Editing an antibody against the twitching motility protein PilT

The target, PilT from Eubacteriales: MAVIGRSESSQTDGFYYIKRRLCRKNTEDFTMIKLIAGKKGTGKTKLLINAIHEAEQASNGNVVAIQIGSSLNIDIYHKVRLVNIEDYNIDNYDAMYGFIAGMLASDYDCTDIFVDGILKICGRDMEKVGAMFDKVAAVSGENTHVTFTISAEVADLTENIKKYLK

The starting antibody Fv, with its heavy and light variable domains: VH: EVQLVQSGAEVKKPGESLKISCKGSGYDFEFRVIGWVRQMPGKGLEWMGIILPFLDTTRYSPSFQGQVTISADKSITTAYLQWSSLKASDTAMYYCARFTYDGGQYFGHWGQGTLVTVSS VL: DIVMTQTPLSSPVTLGQPASISCRSSQSLLYSNGKYALYWLQQRPGQPPRLLIYEVSNRASGVPDRFSGSGAGTDFTLKISRVEAEDVGVYYCMQLLDGTVTFGGGTKVEIK

A model of the two together, with the target as the first chain:
Amino acid sequence: MAVIGRSESSQTDGFYYIKRRLCRKNTEDFTMIKLIAGKKGTGKTKLLINAIHEAEQASNGNVVAIQIGSSLNIDIYHKVRLVNIEDYNIDNYDAMYGFIAGMLASDYDCTDIFVDGILKICGRDMEKVGAMFDKVAAVSGENTHVTFTISAEVADLTENIKKYLK
Amino acid sequence: EVQLVQSGAEVKKPGESLKISCKGSGYDFEFRVIGWVRQMPGKGLEWMGIILPFLDTTRYSPSFQGQVTISADKSITTAYLQWSSLKASDTAMYYCARFTYDGGQYFGHWGQGTLVTVSS
Amino acid sequence: DIVMTQTPLSSPVTLGQPASISCRSSQSLLYSNGKYALYWLQQRPGQPPRLLIYEVSNRASGVPDRFSGSGAGTDFTLKISRVEAEDVGVYYCMQLLDGTVTFGGGTKVEIK
């Protein structure tokens, strides 16, 4: 059994633990990524703002909201960390993944990350969106939900994105 | 138009399990925190806990942590309060309420209550 | 836990006369948004609670203007300017600071 390997290699156990999380929760990893989808003008940002406030009430940890522009400014109080992604010049999926992974690595008390307008930030390549979601799911941990708004109809999403709508 | 409709009164014996329900309608159930409040006979109100169905995230009052389970089923817009083993001291009225930031009107919608009686 | 203390426990009132209910918190209810997380509920006999006042002084939809709230810091007041028969019931203050909730012990308003 794998128990002996865990006790003998603390540094290897850390690396092994990360790889093991990537493998052991294929069906359950989808619960840590949440999506709000719909075409522009369908009220996604209002739903997101509501979800942020409701999560703040339900959370025992830190809540972070990532925006492009100023869509969240007026309704988000300083208790929620509001990130203007333009300040960091992030405009592609690899950079966004790195940014989210860095936040997770630096703050073990982060329970919720919300991202408004992922297609506006990173572009409309649905295969790359789904691939980025998979990478985020692998590192989001058991205690961190990551929620994205996607300005697209559900019917227009690829299967590698739709699997997170369950 | 917003309605919270709770399951009917229950008469139970100590040691039995119980799951009572609160069905929400007329609003985006998934995106609103819903919570449970206990009122023991002749007593005041006690906060038990909440759930945000969208994230399946729960938060319990310290007094109720480990004593009850709060859950929700988004597909039928229903929240639940559950005991694995009832005690006589669980005899009370139980309310669900929508605990949401909506222009500052937390606790703006309440269910009709579910009376739970636990006696031998 | 934030303790909410209500006085009086009972407020018998002659019809048409004012009633005043006090609520004191064990710590400031000032939230990071600059508002106080203090709410008032009404529970009529045999009915579920109903929101009356949110954030100290704002009346909920459908609440008559004879109900008013005031206060700051740790001291808050609910007033009924002229008590009517339908105002009989128990009134609760409650706090919603930092996602925790506690209620006051309740004040019974009744007609004498």

The site centres on a target helix running through L47, N50, A51, E54, A55, Q57 and A58, followed by a loop carrying S59 and N60. Beside it lie target strand residues K34, I36, H145 and T147, and another target loop supplies Y77, H78 and K79. At the start, the heavy chain's binding loops (CDRs) cover the helix and strands, while the light chain reaches the Y77 to K79 loop.

Residues are numbered sequentially along each chain, not by an antibody convention. Every structure and every effect on binding described here is a computed prediction, not a measurement. Each step edits the best design so far, called the current lead, and is compared with it.

Step 1 changes heavy T to I at position 57, in CDR-H2, and is predicted to impair binding. The threonine rests against target A58. Isoleucine keeps the branched shape but adds bulk and removes the hydroxyl. The variant cannot be placed reliably on the target, so it is unclear which difference matters. Heavy T57 stays.

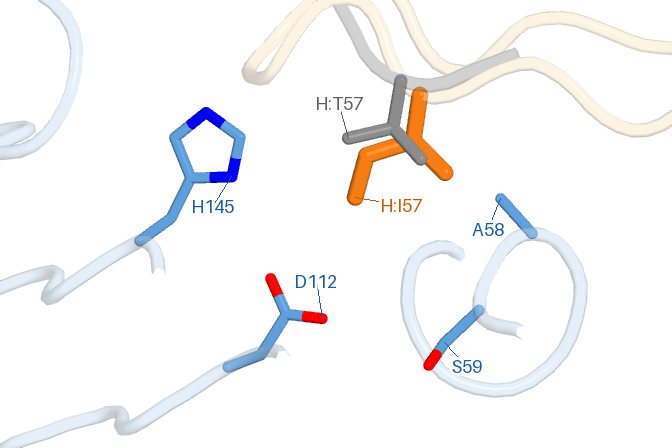
Heavy T to I at position 57 is overlaid on the earlier pose, with the old side chain gray, the new one orange, and target A58, S59, D112 and H145 blue. Only one of the repeated predictions is pictured each time, with dashes for its possible hydrogen bonds; some don't hold up in repeat predictions, and the text doesn't count them.

Step 2, heavy F to Q at position 54 in CDR-H2, is predicted to impair binding severely. The phenylalanine lies against target K34, I36, A51 and T147, spanning the helix and strands. With glutamine, no dependable bound arrangement emerges. A flexible polar amide is probably a poor substitute for a broad ring on this largely nonpolar patch, and the edit is dropped.

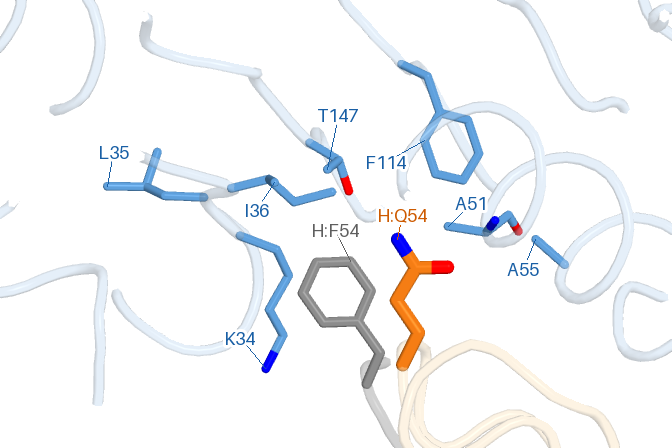
Heavy F to Q at position 54 is overlaid on the earlier pose near target K34, I36, A51 and T147.

Step 3 makes two edits in CDR-H1, heavy R to L at position 32 and heavy V to K at position 33, which together are predicted to impair binding greatly. The arginine only grazes target N50 and E54, whereas the valine sits against E54 and hydrogen-bonds to it through its own backbone. Lysine might seem a natural partner for that glutamate, but its length may disturb the close backbone approach. The variant's placement is uncertain, neither edit can be blamed alone, and both are discarded.

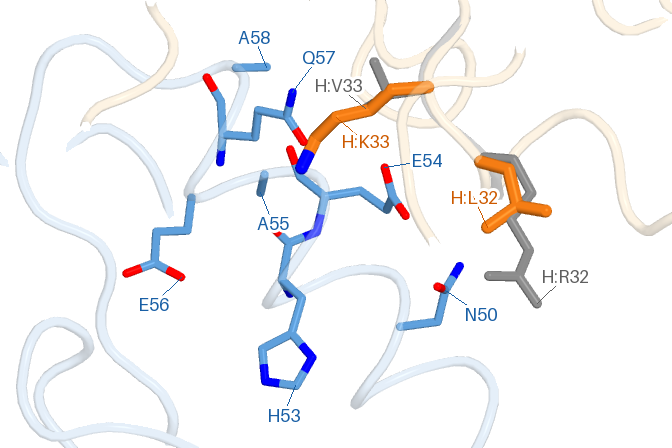
Heavy R to L at position 32 and V to K at position 33 are overlaid on the earlier pose beside target N50, E54 and their neighbours.

In step 4, heavy L to H at position 52 in CDR-H2 is predicted to impair binding sharply. The leucine lies on the target helix at E54 and A55, and the histidine variant has no trustworthy position. A plausible reading is that this spot favors a nonpolar side chain, since burying histidine's ring nitrogens without partners is costly. The current lead is unchanged.

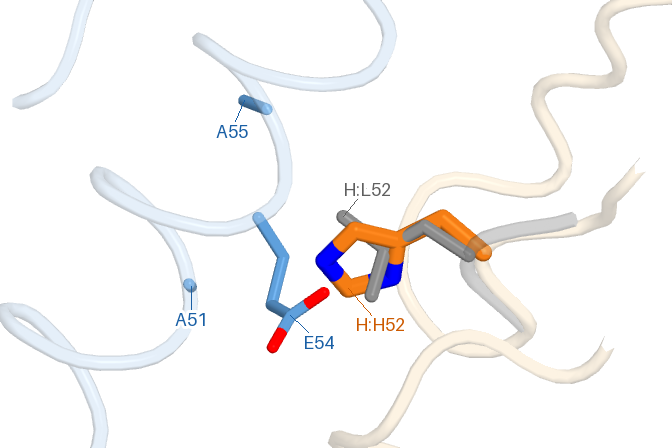
Heavy L to H at position 52 is shown with target A51, E54 and A55.

Step 5 changes heavy D to I at position 28, in CDR-H1, and is predicted to impair binding. The aspartate only brushes target L47. Isoleucine could in principle pair with that leucine, but the modelled complex is too uncertain to show any such contact. The slight original contact does not explain the loss, and the aspartate remains.

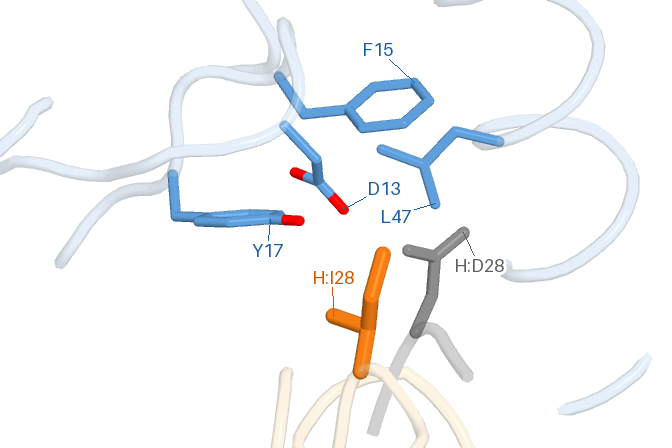
Heavy D to I at position 28 is shown with target D13, F15, Y17 and L47.

Step 6 combines heavy V to K at position 33 with heavy L to S at position 55, and the pair is predicted to impair binding severely. Heavy V33 holds target E54, while heavy L55, in CDR-H2, leans on target K34 and H145 and makes a backbone hydrogen bond to H145. Serine offers much less surface for such packing. No reliable complex results, and because the lysine is again tested with a second edit, its share is unknown. Neither edit is kept.

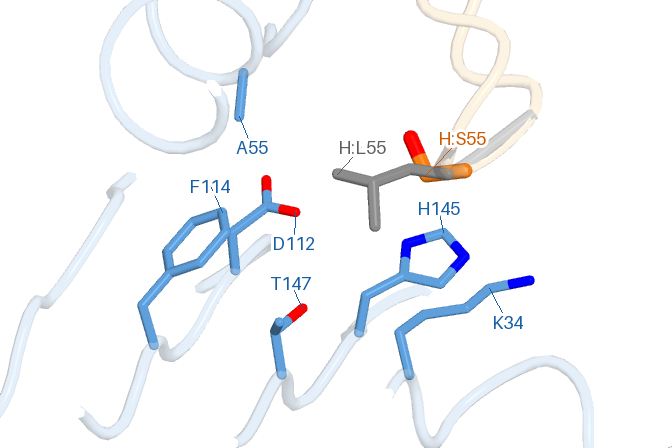
Heavy L to S at position 55 is overlaid on the earlier pose near target K34, F114, H145 and T147.

Step 7, light L to R at position 96 in CDR-L3, is predicted to improve binding. Leucine scarcely reaches target Q57, while arginine forms a hydrogen bond with it. The longer side chain and its hydrogen-bond donors probably suit the glutamine's amide. Elsewhere, light Y31 settles against target Y77, and heavy R59 loses its packing against target A58. This variant becomes the current lead.

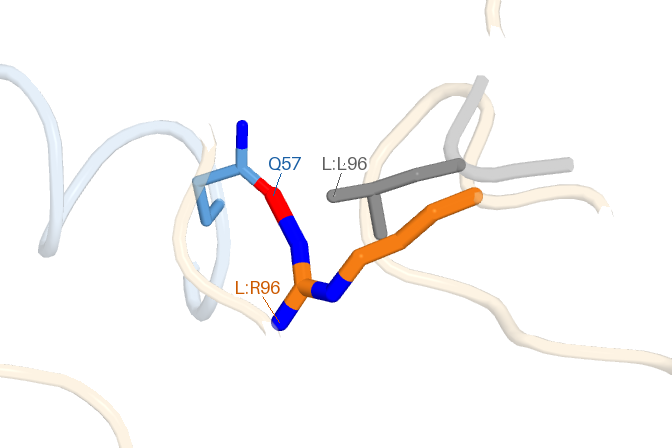
Light L to R at position 96 is shown with target Q57.

Step 8 pairs heavy V to N at position 33 with heavy F to D at position 54 and is predicted to impair binding greatly. Both edits replace a nonpolar contact with a polar group, one at target E54 and the other on the patch around target I36, and the variant has no dependable placement. Step 2 suggests that losing the ring could be enough, although the effect of the asparagine cannot be separated. Both edits are dropped.

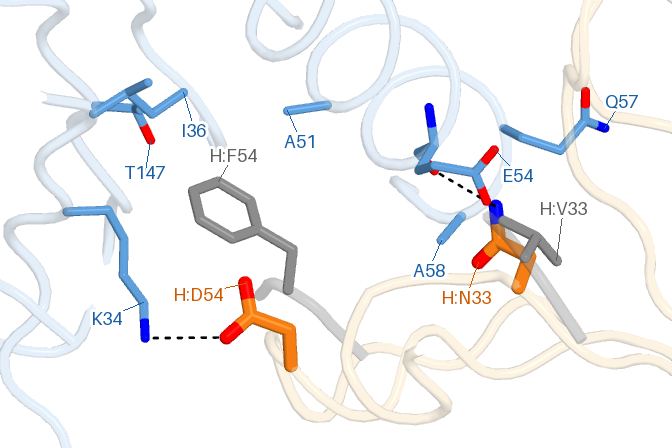
Heavy V to N at position 33 and F to D at position 54 are shown with target K34, I36, A51, E54 and T147.

In step 9, heavy L to Q at position 55 is predicted to impair binding severely. In the current lead, the leucine lies against target H145 and hydrogen-bonds to it through the backbone. Glutamine has the same backbone atoms, yet the complex can no longer be modelled with confidence. The nonpolar side chain may be what seats this part of the loop against the strand, and it is retained.

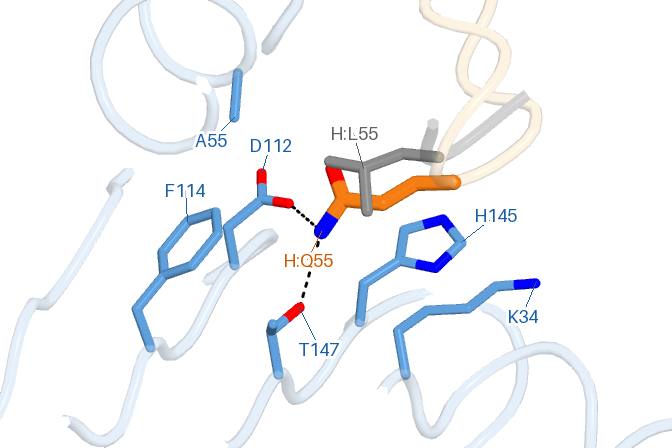
Heavy L to Q at position 55 is shown with target K34, F114, H145 and T147.

Step 10 makes heavy F to R at position 99, in CDR-H3, and light Y to R at position 31, in CDR-L1. The combination is predicted to impair binding greatly. The tyrosine hydrogen-bonds to target E56 and rests on target Y77. The phenylalanine has no consistent target contact, though it may support the antibody's own loops. Either arginine could be disruptive, and the uncertain structure cannot say which. Neither is carried forward.

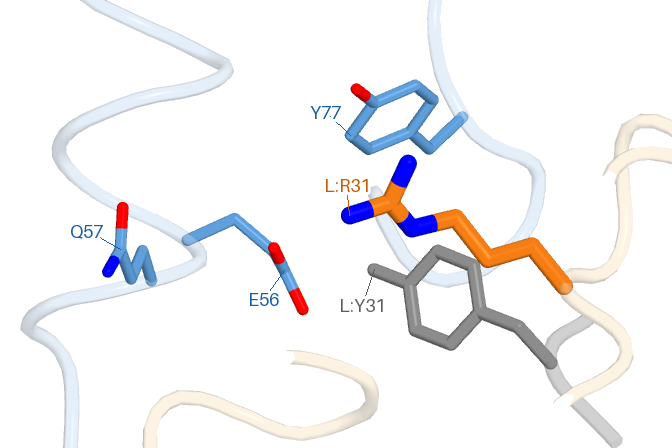
Light Y to R at position 31 is shown with target E56, Q57 and Y77.

Step 11 changes heavy T to Y at position 100, in CDR-H3, and is predicted to improve binding. The threonine both hydrogen-bonds to target E54 and presses against it, while the tyrosine only skims it. The contacts therefore do not explain the gain, though they show that a design can lose a hydrogen bond and still fare better. Heavy Y100 joins light R96 in the current lead.

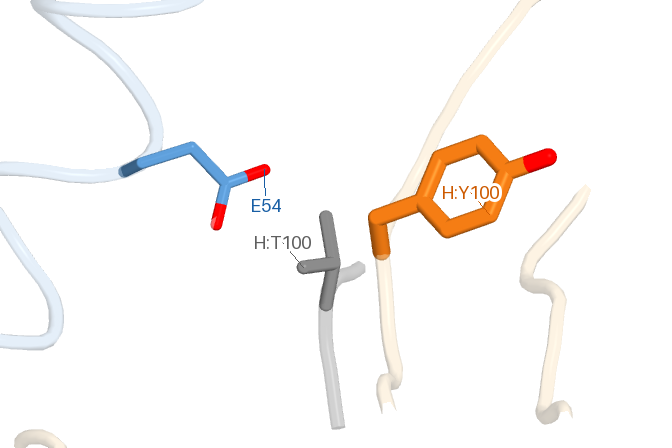
Heavy T to Y at position 100 is shown with target E54.

Step 12, light N to K at position 33 in CDR-L1, is predicted to impair binding. The asparagine lightly touches target Y77 and H78, and the lysine finds no lasting partner. Nearby, light Y31 gains a backbone hydrogen bond to target H78 but loses its hydrogen bond to target E56. The longer, charged side chain may shift the loop unfavorably. The asparagine stays.

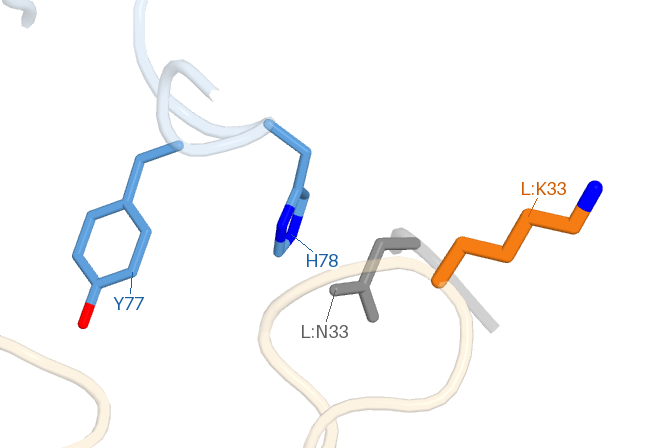
Light N to K at position 33 is shown with target Y77 and H78.

In step 13, heavy I to H at position 50 in CDR-H2 is predicted to impair binding sharply. Isoleucine fits against both target Q57 and A58, whereas histidine keeps only A58. A flat, polar ring probably fills the space at the end of the helix less well than a branched hydrocarbon, although that may not account for the whole loss. The edit is set aside.

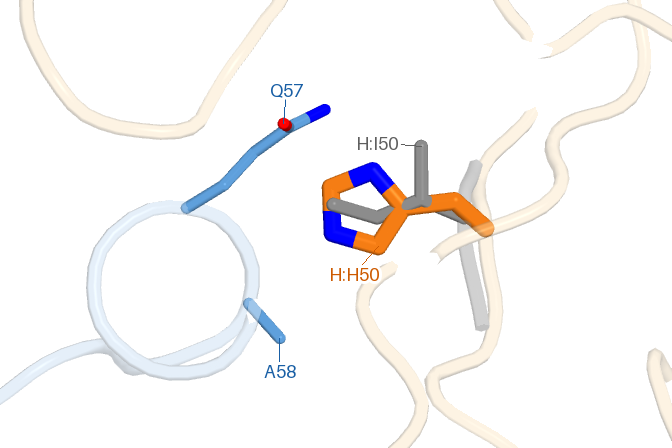
Heavy I to H at position 50 is shown with target Q57 and A58.

Step 14 changes light G to L at position 99, in CDR-L3, and is predicted to impair binding severely. Glycine just grazes target Q57, and leucine brushes target E56, Q57 and S59 without settling against any of them. Such faint contacts do not explain so large an effect. The loop may need glycine's backbone freedom or its small size, and the glycine is kept.

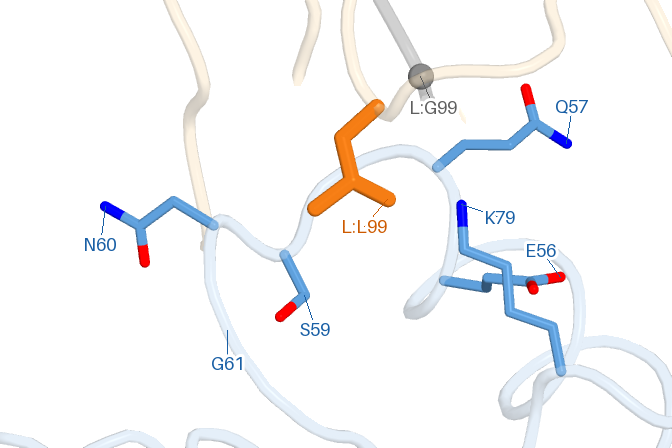
Light G to L at position 99 is shown with target E56, Q57, S59 and K79.

Step 15 combines heavy L to F at position 52 with heavy Y to W at position 100, and the pair is predicted to improve binding. Phenylalanine keeps the leucine's contacts with target E54 and A55 and extends to A51. Tryptophan, like tyrosine, only skims E54. Elsewhere, heavy F31 gains a backbone hydrogen bond to target N50, and heavy R32 stops packing against target E54. Wider nonpolar coverage of the helix is a plausible cause, consistent with the polar histidine faring poorly in step 4, but neither edit is tested alone. Both enter the current lead.

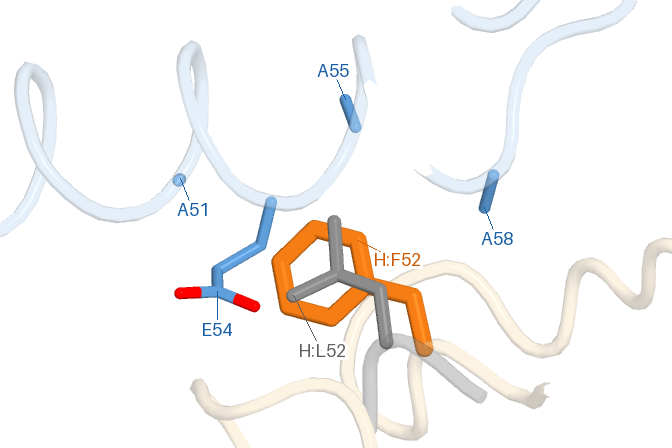
Heavy L to F at position 52 is shown with target A51, E54, A55 and A58.

Step 16 pairs heavy I to V at position 50 with light N to D at position 33 and is predicted to impair binding. The shorter valine keeps target A58 but loses Q57, as histidine does in step 13. The light-chain asparagine now rests on target Y77, while aspartate makes no stable contact. Heavy R59 also loses its hydrogen bond to target N60. The cost cannot be divided between the edits, and both are discarded.

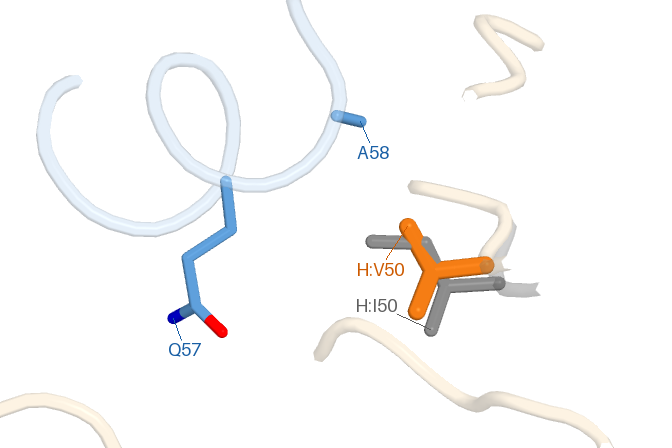
Heavy I to V at position 50 is shown with target Q57 and A58.

Step 17, light S to V at position 32 in CDR-L1, is predicted to leave binding about the same. Serine lies against target H78, and valine keeps that contact while also reaching target K79. The added contact brings no clear benefit, perhaps because it lies at the edge of the interface. The current lead keeps its serine.

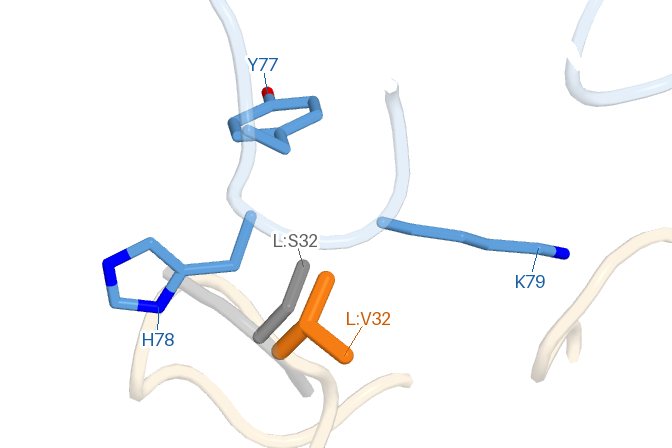
Light S to V at position 32 is shown with target Y77, H78 and K79.

The best design overall is the one from step 15: VH: EVQLVQSGAEVKKPGESLKISCKGSGYDFEFRVIGWVRQMPGKGLEWMGIIFPFLDTTRYSPSFQGQVTISADKSITTAYLQWSSLKASDTAMYYCARFWYDGGQYFGHWGQGTLVTVSS VL: DIVMTQTPLSSPVTLGQPASISCRSSQSLLYSNGKYALYWLQQRPGQPPRLLIYEVSNRASGVPDRFSGSGAGTDFTLKISRVEAEDVGVYYCMQRLDGTVTFGGGTKVEIK

It differs from the start by light L to R at position 96, heavy L to F at position 52 and heavy T to W at position 100. Its interface is modelled with confidence, and it is predicted to bind far better than the starting design.

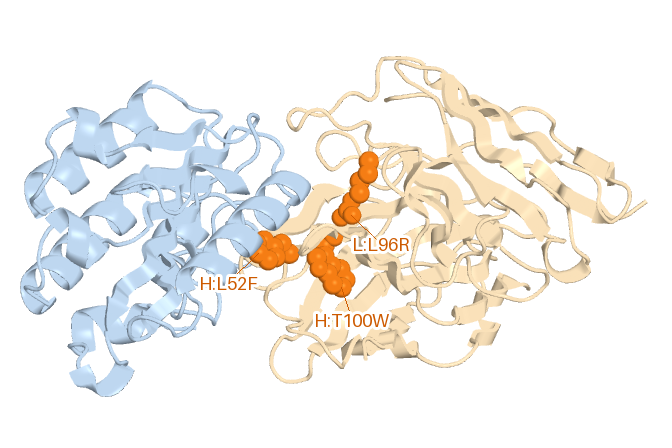
The whole final complex shows the target in pale blue and the antibody in pale orange, with side chains that differ from the start as orange spheres.

Against this target, the predictions favor a nonpolar CDR-H2 surface spread over the helix and neighbouring strands. Heavy I50 covers target Q57 and A58, heavy F52 covers target A51, E54 and A55, heavy F54 covers target K34, I36 and T147, and heavy L55 covers target K34 and H145. A polar replacement at any one of these positions carries a large predicted cost. Heavy V33, with its backbone bond to target E54, also looks worth keeping, although it is only ever edited alongside another position.

Around that core, the predictions favor polar side chains that reach a partner: light R96 with target Q57, and, in the modelled interface though never edited, heavy R59 with target Q57, S59 and N60, and light D98 in a salt bridge with target K79. They also favor a large aromatic residue at heavy position 100, for reasons the contacts do not reveal. Light position 32 accepts serine or valine. The changes they disfavor include a charge at light position 33, leucine in place of light G99 and isoleucine in place of heavy D28, so a residue that hardly meets the target is not necessarily free to change.